The target was an outer membrane protein beta-barrel domain-containing protein from Bacteroidales.

Target sequence: MRKIVFLSLVLFSVSIGSYAQNLKVGVTAGLNISAPSDYDSKTGFNVGVKGEWGLPNVSKGLYLDFGVLLSSQGWESSGYYDTQEKQSMQWKGNPYFLNIPIHIGYKFSLGHNTALFAHVGPYIGIGLFGKNKLVTETEAGKKATTTLADNVFSDKQAERFDWGIGGKVGVEFAKHVQVAVGYDWGLKNLKTSSNPVDFKNKVFSVLCAYMF

Starting nanobody, numbered sequentially along the chain: EVQLVESGGGLVQPGGSLTLSCAASGFTFSLYSMAWYRQAPGKKRELVAGITSTGRTMYMDSVKGRFTISRDNAKNSVYLQMNSLRAEDTAVYYCATLKSDDFYYIIHPSAFDLWGQGTLVTVSS

Nothing was measured: every structure and every effect on binding was a computed prediction.

The first step combined Met58Leu, Tyr104Pro and Ile107Val in the binder. Met58, in CDR2, lay against target Tyr80 and Met89. In CDR3, Tyr104 touched target Met89 and Leu134, and Ile107 touched target Tyr80, Met89, Gln90 and Trp91. The predicted outcome was a gain of affinity, and this became the parent sequence. The binder shifted: Leu58 added target Asp82, Val107 kept target Tyr80 and Trp91, and binder Pro104 and Phe103 settled on that same tryptophan. Binder Tyr105 also gained a hydrogen bond to the backbone of target Ser194. CDR3 probably fitted better around the tryptophan, though no single substitution could be credited.

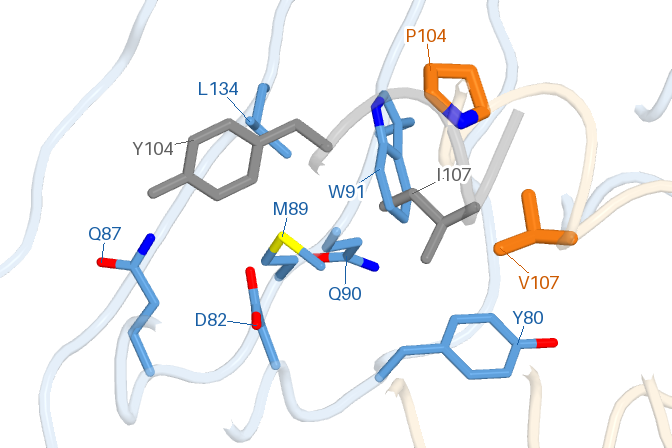
Ile107Val and Tyr104Pro, with old side chains gray, new ones orange, and target residues including Tyr80, Met89 and Trp91 blue. Here and below, any dashes link polar atoms that lie close in one sampled model; only those that persist from model to model count as bonds in the text.

Ser110Val replaced a CDR3 serine that rested on target Asp198 and hydrogen-bonded to its backbone. Carrying it, the binder was predicted to bind worse than the parent sequence, which stayed. In a shifted pose, Val110 met target Gln157 and Thr192, while binder Phe103 and Pro104 left target Trp91. Valine has no hydroxyl, so the loop may have lost an anchor.

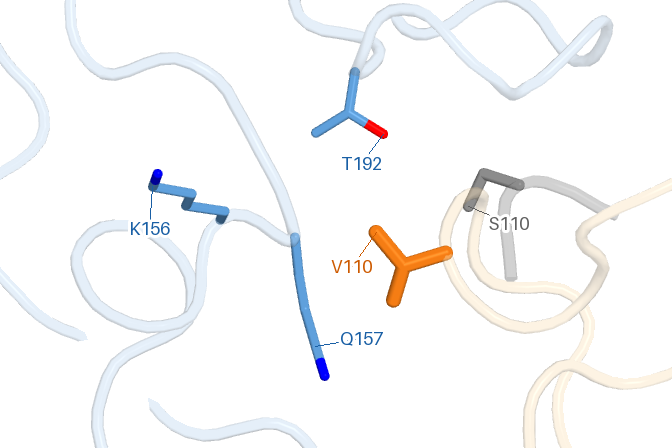
Ser110Val, with the old binder laid onto the new pose, beside target Lys156, Gln157 and Thr192.

Next came Arg56Asn, Leu58Pro and Ser110Arg. Arg56, in CDR2, formed a salt bridge with target Asp82 and touched target Gln84. Leu58 sat on target Tyr80, Asp82 and Met89, and Ser110 held target Asp198. The trio was expected to lower affinity sharply and was dropped. The binder could not be placed reliably, leaving no contacts to interpret. Proline might have distorted the CDR2 backbone, or arginine crowded the serine's site.

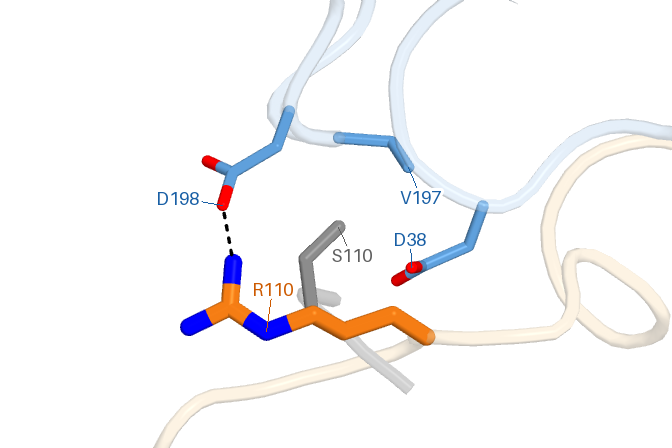
Ser110Arg with target Asp38, Val197 and Asp198.

Thr57Lys was paired with Lys99Arg. Thr57, in CDR2, hydrogen-bonded to target Thr83 through both backbone and side chain, while Lys99, in CDR3, had no consistent partner on the target. In the prediction the pair seemed to help binding, and both entered the parent sequence. Lys57 kept only the backbone bonds, and Arg99 still made no lasting contact. Binder His108 traded a hydrogen bond to target Tyr39 for contact with target Asp38. These contacts did not explain the gain.

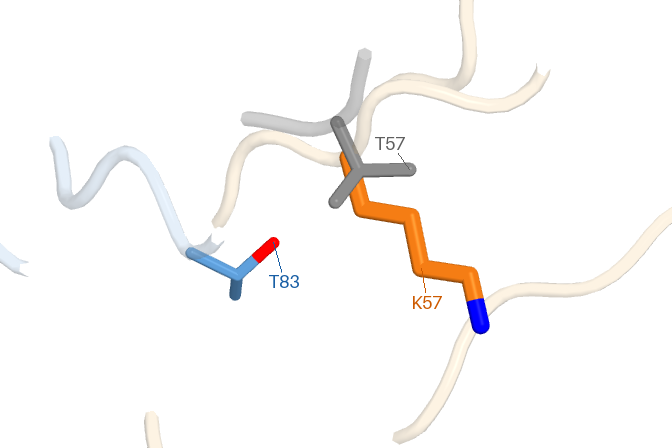
Thr57Lys beside target Thr83.

Val107Leu lengthened the CDR3 side chain lying against target Tyr80 and Trp91. The computed result was a loss of affinity, so valine stayed. Leu107 kept only target Tyr80, and binder Phe103 also lost target Trp91. The space seemed to suit a beta-branched residue, since both valine and the original isoleucine had reached the tryptophan.

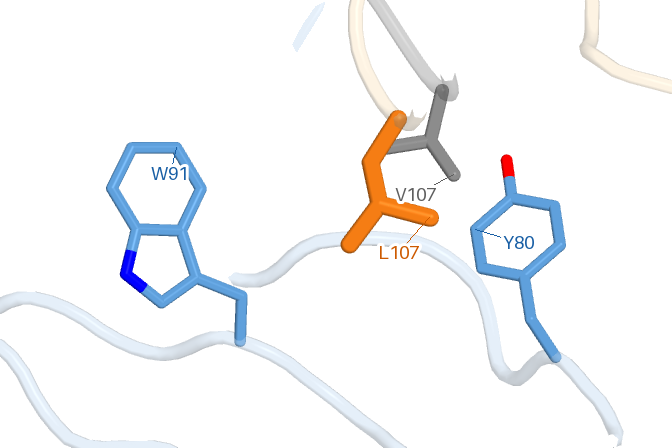
Val107Leu with target Tyr80 and Trp91.

Pro104Tyr put the original tyrosine back where proline touched only target Trp91. With it, the modelled binder bound better than the parent sequence, and the substitution was kept. Tyr104 now hydrogen-bonded to target Tyr39 and Asn195 and lay against target Trp91, Asn195 and Val197, quite different partners from those at the start. The repositioned loop apparently let both ring and hydroxyl contribute, which showed why a substitution accepted in a group deserved its own test.

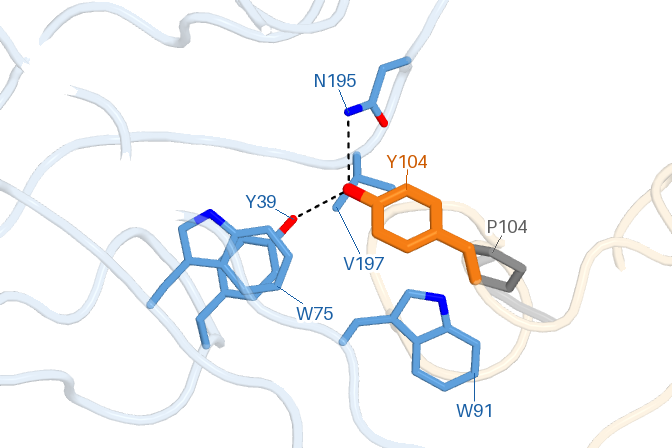
Pro104Tyr among target Tyr39, Trp75, Trp91, Asn195 and Val197.

Tyr104Val exchanged that ring, with its bonds to target Tyr39 and Asn195, for a small aliphatic group. It was expected to lower affinity, and tyrosine stayed. Like proline, Val104 reached only target Trp91. Binder Lys64 gained a salt bridge to target Glu139, but this apparently could not make up for the lost reach and hydrogen bonding.

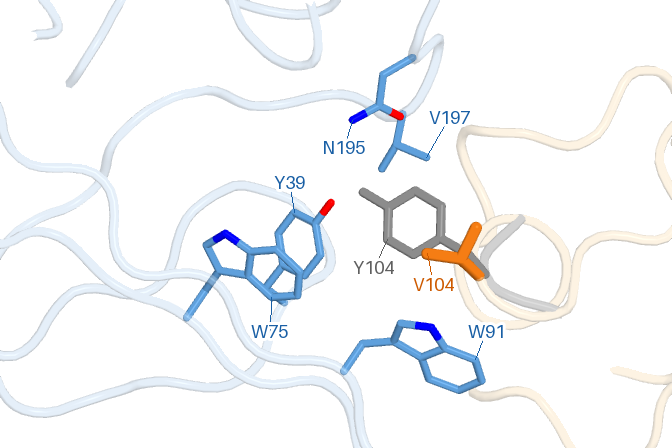
Tyr104Val with target Tyr39, Trp91, Asn195 and Val197.

Lys57Thr reverted a residue whose only contact was a backbone-to-backbone hydrogen bond with target Thr83. It looked binding-neutral in the prediction, and the parent sequence kept lysine. Thr57 retained that bond and added further hydrogen bonding to the same partner, while binder Lys44 lost its salt bridge to target Asp40. The backbone pairing probably mattered more than which side chain sat there.

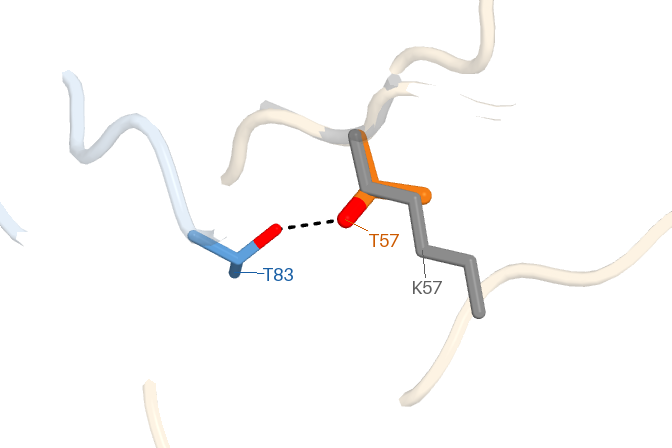
Lys57Thr next to target Thr83.

Arg56His, Lys57Leu and Leu58Trp rewrote a stretch of CDR2. Arg56 engaged target Asp82 and Gln84, Lys57 paired with target Thr83, and Leu58 lay along target Tyr80, Tyr81 and Asp82. The predicted outcome was a large loss of affinity, and none was kept. His56 made hydrogen bonds in place of the salt bridge, and Leu57 preserved the backbone pairing. Trp58 left the tyrosines and sat on target Asp82 and Met89, both of which binder Phe103 lost. The bulky indole may have displaced that phenylalanine, although it was not tested alone.

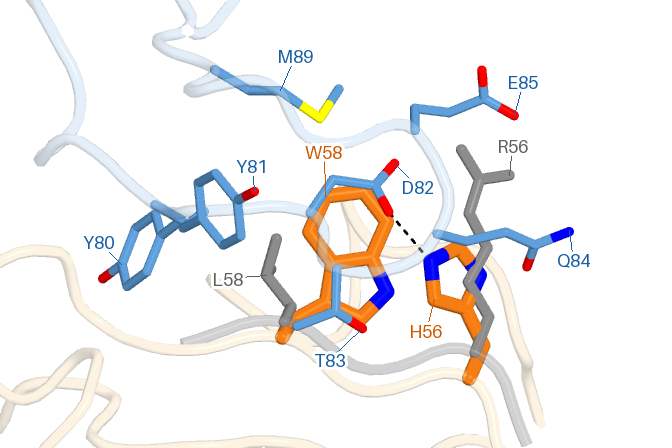
Leu58Trp and Arg56His with target Tyr80 through Glu85 and Met89.

Another step joined Arg56Lys, Ser110Asn and Ala111Tyr. Arg56 bridged to target Asp82, Ser110 bonded to target Asp198, and Ala111, in CDR3, only grazed target Val197. This binder was computed to bind worse than the parent sequence and was set aside. Lys56 lost the salt bridge, Asn110 and Tyr111 lay on target Pro196 and Val197, and Tyr111 hydrogen-bonded to target Asn195. Meanwhile binder Tyr104 lost its bond to target Tyr39 and its packing against target Asn195 and Val197. The new contacts plausibly came at the expense of better ones.

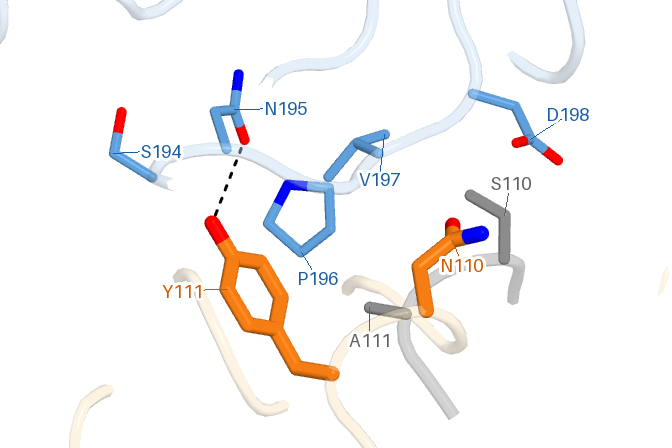
Ser110Asn and Ala111Tyr beside target Ser194 through Asp198.

Tyr59Phe, Phe103Met and His108Glu followed. Tyr59, in CDR2, paired its backbone with target Tyr81 and touched target Thr83. In CDR3, Phe103 covered target Asp82, Met89 and Trp91, and His108 leaned on target Tyr39 and Val197. The set was expected to lower affinity greatly and was rejected. Phe59 kept the tyrosine's contacts, but Met103 merely brushed target Trp91, Glu108 kept only target Val197, and binder Tyr104 let go of target Asn195. Losing the CDR3 rings was the likelier cause, though their effects could not be separated.

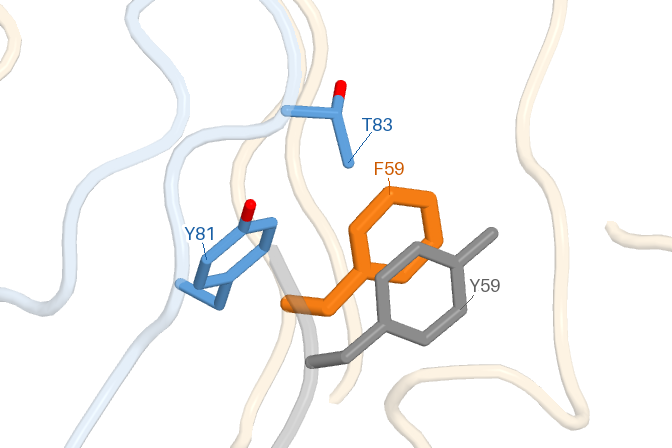
Tyr59Phe with target Tyr81 and Thr83.

His108Met changed only the residue resting on target Tyr39 and Val197. As modelled, it seemed to hurt binding badly, so histidine stayed. The binder moved, Met108 landed on target Leu148, and binder Phe103 and Tyr104 both lost target Trp91. Tyr104 also lost its bond to target Tyr39. The compact imidazole may have held CDR3 in place in a way that a flexible chain could not.

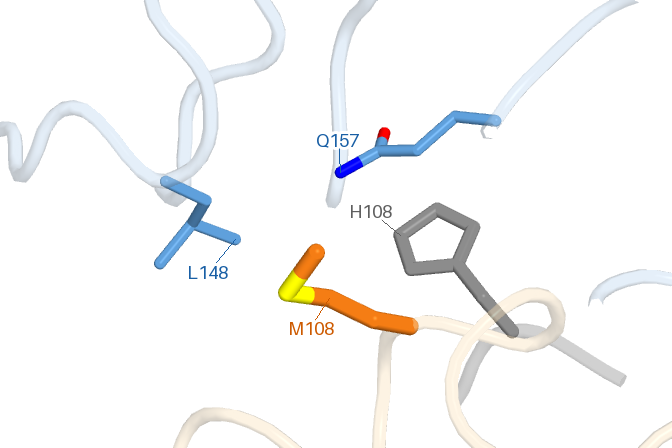
His108Met, with the old binder laid onto the new pose, near target Leu148 and Gln157.

Arg56Asn was then combined with Tyr104Val, replacing the partner of target Asp82 and the ring bonded to target Tyr39 and Asn195. The prediction was a large loss of affinity, and the parent sequence stood. Asn56 hydrogen-bonded to target Gln84, Val104 touched only target Trp91, and binder Lys44 lost its salt bridge to target Asp40. Valine alone had already been predicted to hurt and probably explained part of the drop.

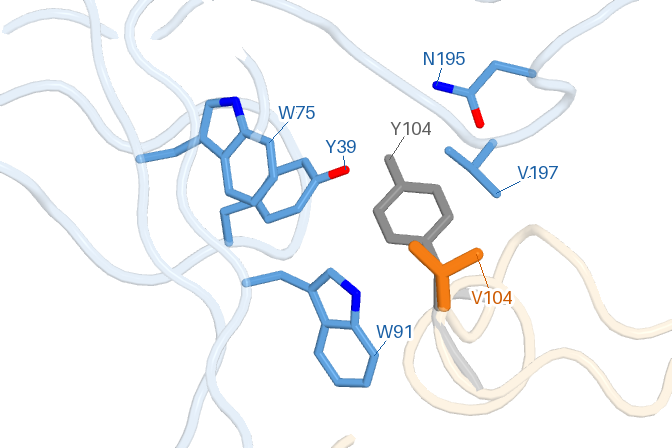
Tyr104Val among target Tyr39, Trp75, Trp91, Asn195 and Val197.

Tyr105Leu replaced a CDR3 tyrosine that hydrogen-bonded to the backbone of target Ser194 and lay over target Pro196 and Val197. Carrying it, the binder was predicted to bind much like the parent sequence, which kept its tyrosine. Leu105 touched only target Pro196. Hydrophobic contact with that proline may have been enough, with the hydrogen bond adding little.

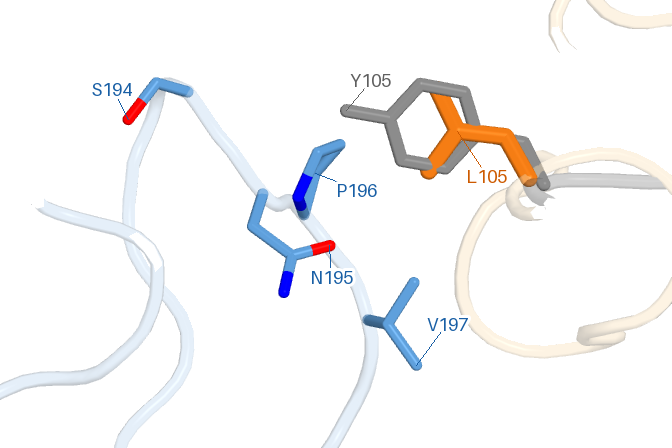
Tyr105Leu beside target Ser194, Asn195, Pro196 and Val197.

Arg56Asn by itself replaced the arginine that contacted target Asp82 and Gln84. It was expected to leave affinity about intact, and the parent sequence was left unchanged. Asn56 simply rested on target Gln84. The salt bridge therefore looked dispensable with the rest of the interface in place, though it may have mattered more once binder Tyr104 was gone.

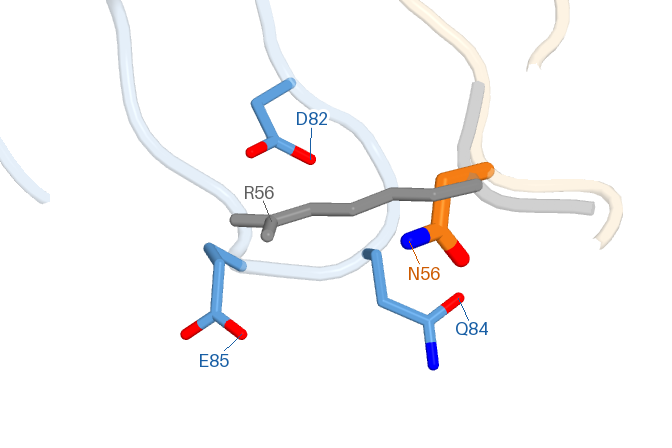
Arg56Asn with target Asp82, Gln84 and Glu85.

The best design came from the Pro104Tyr step and was predicted to bind far better than the starting nanobody, with a confidently modelled interface. It carried Thr57Lys, Met58Leu, Lys99Arg and Ile107Val, position 104 having returned to tyrosine.

Final sequence: EVQLVESGGGLVQPGGSLTLSCAASGFTFSLYSMAWYRQAPGKKRELVAGITSTGRKLYMDSVKGRFTISRDNAKNSVYLQMNSLRAEDTAVYYCATLRSDDFYYIVHPSAFDLWGQGTLVTVSS

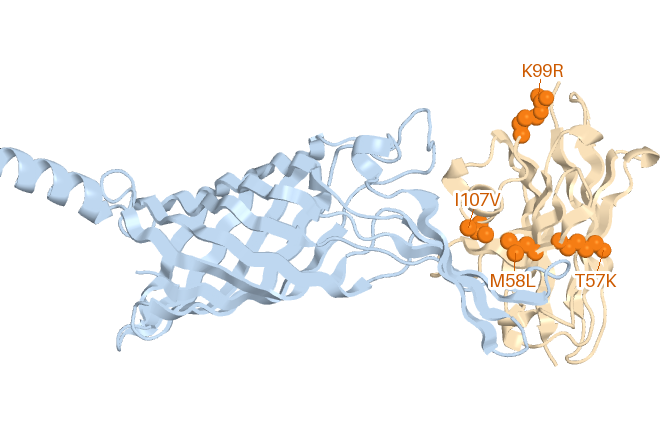
The whole final complex, with the target pale blue, the binder pale orange, and side chains that differ from the start as orange spheres.

Overall, the predictions favored a binder that paired its CDR2 backbone at positions 57 and 59 with target Thr83 and Tyr81, and spread its CDR3 rings over the neighboring surface. Binder Phe103 covered target Met89 and Trp91, binder Tyr104 linked that tryptophan to target Tyr39 and Asn195, and binder His108 rested on target Tyr39 and Val197. Modest aliphatic side chains suited the sites against target Tyr80, with leucine at binder position 58 and valine at 107, while a small hydroxyl at 110 reached the backbone of target Asp198. Binder positions 56, 57 and 105 each tolerated the one substitution tried there alone.

The predictions argued against proline or valine at binder position 104, leucine at 107, methionine at 108 and valine at 110. Proline or tryptophan at 58, methionine at 103, glutamate at 108 and other enlargements at 110 or 111 also looked risky, but they appeared only in groups, so their individual costs remained unknown.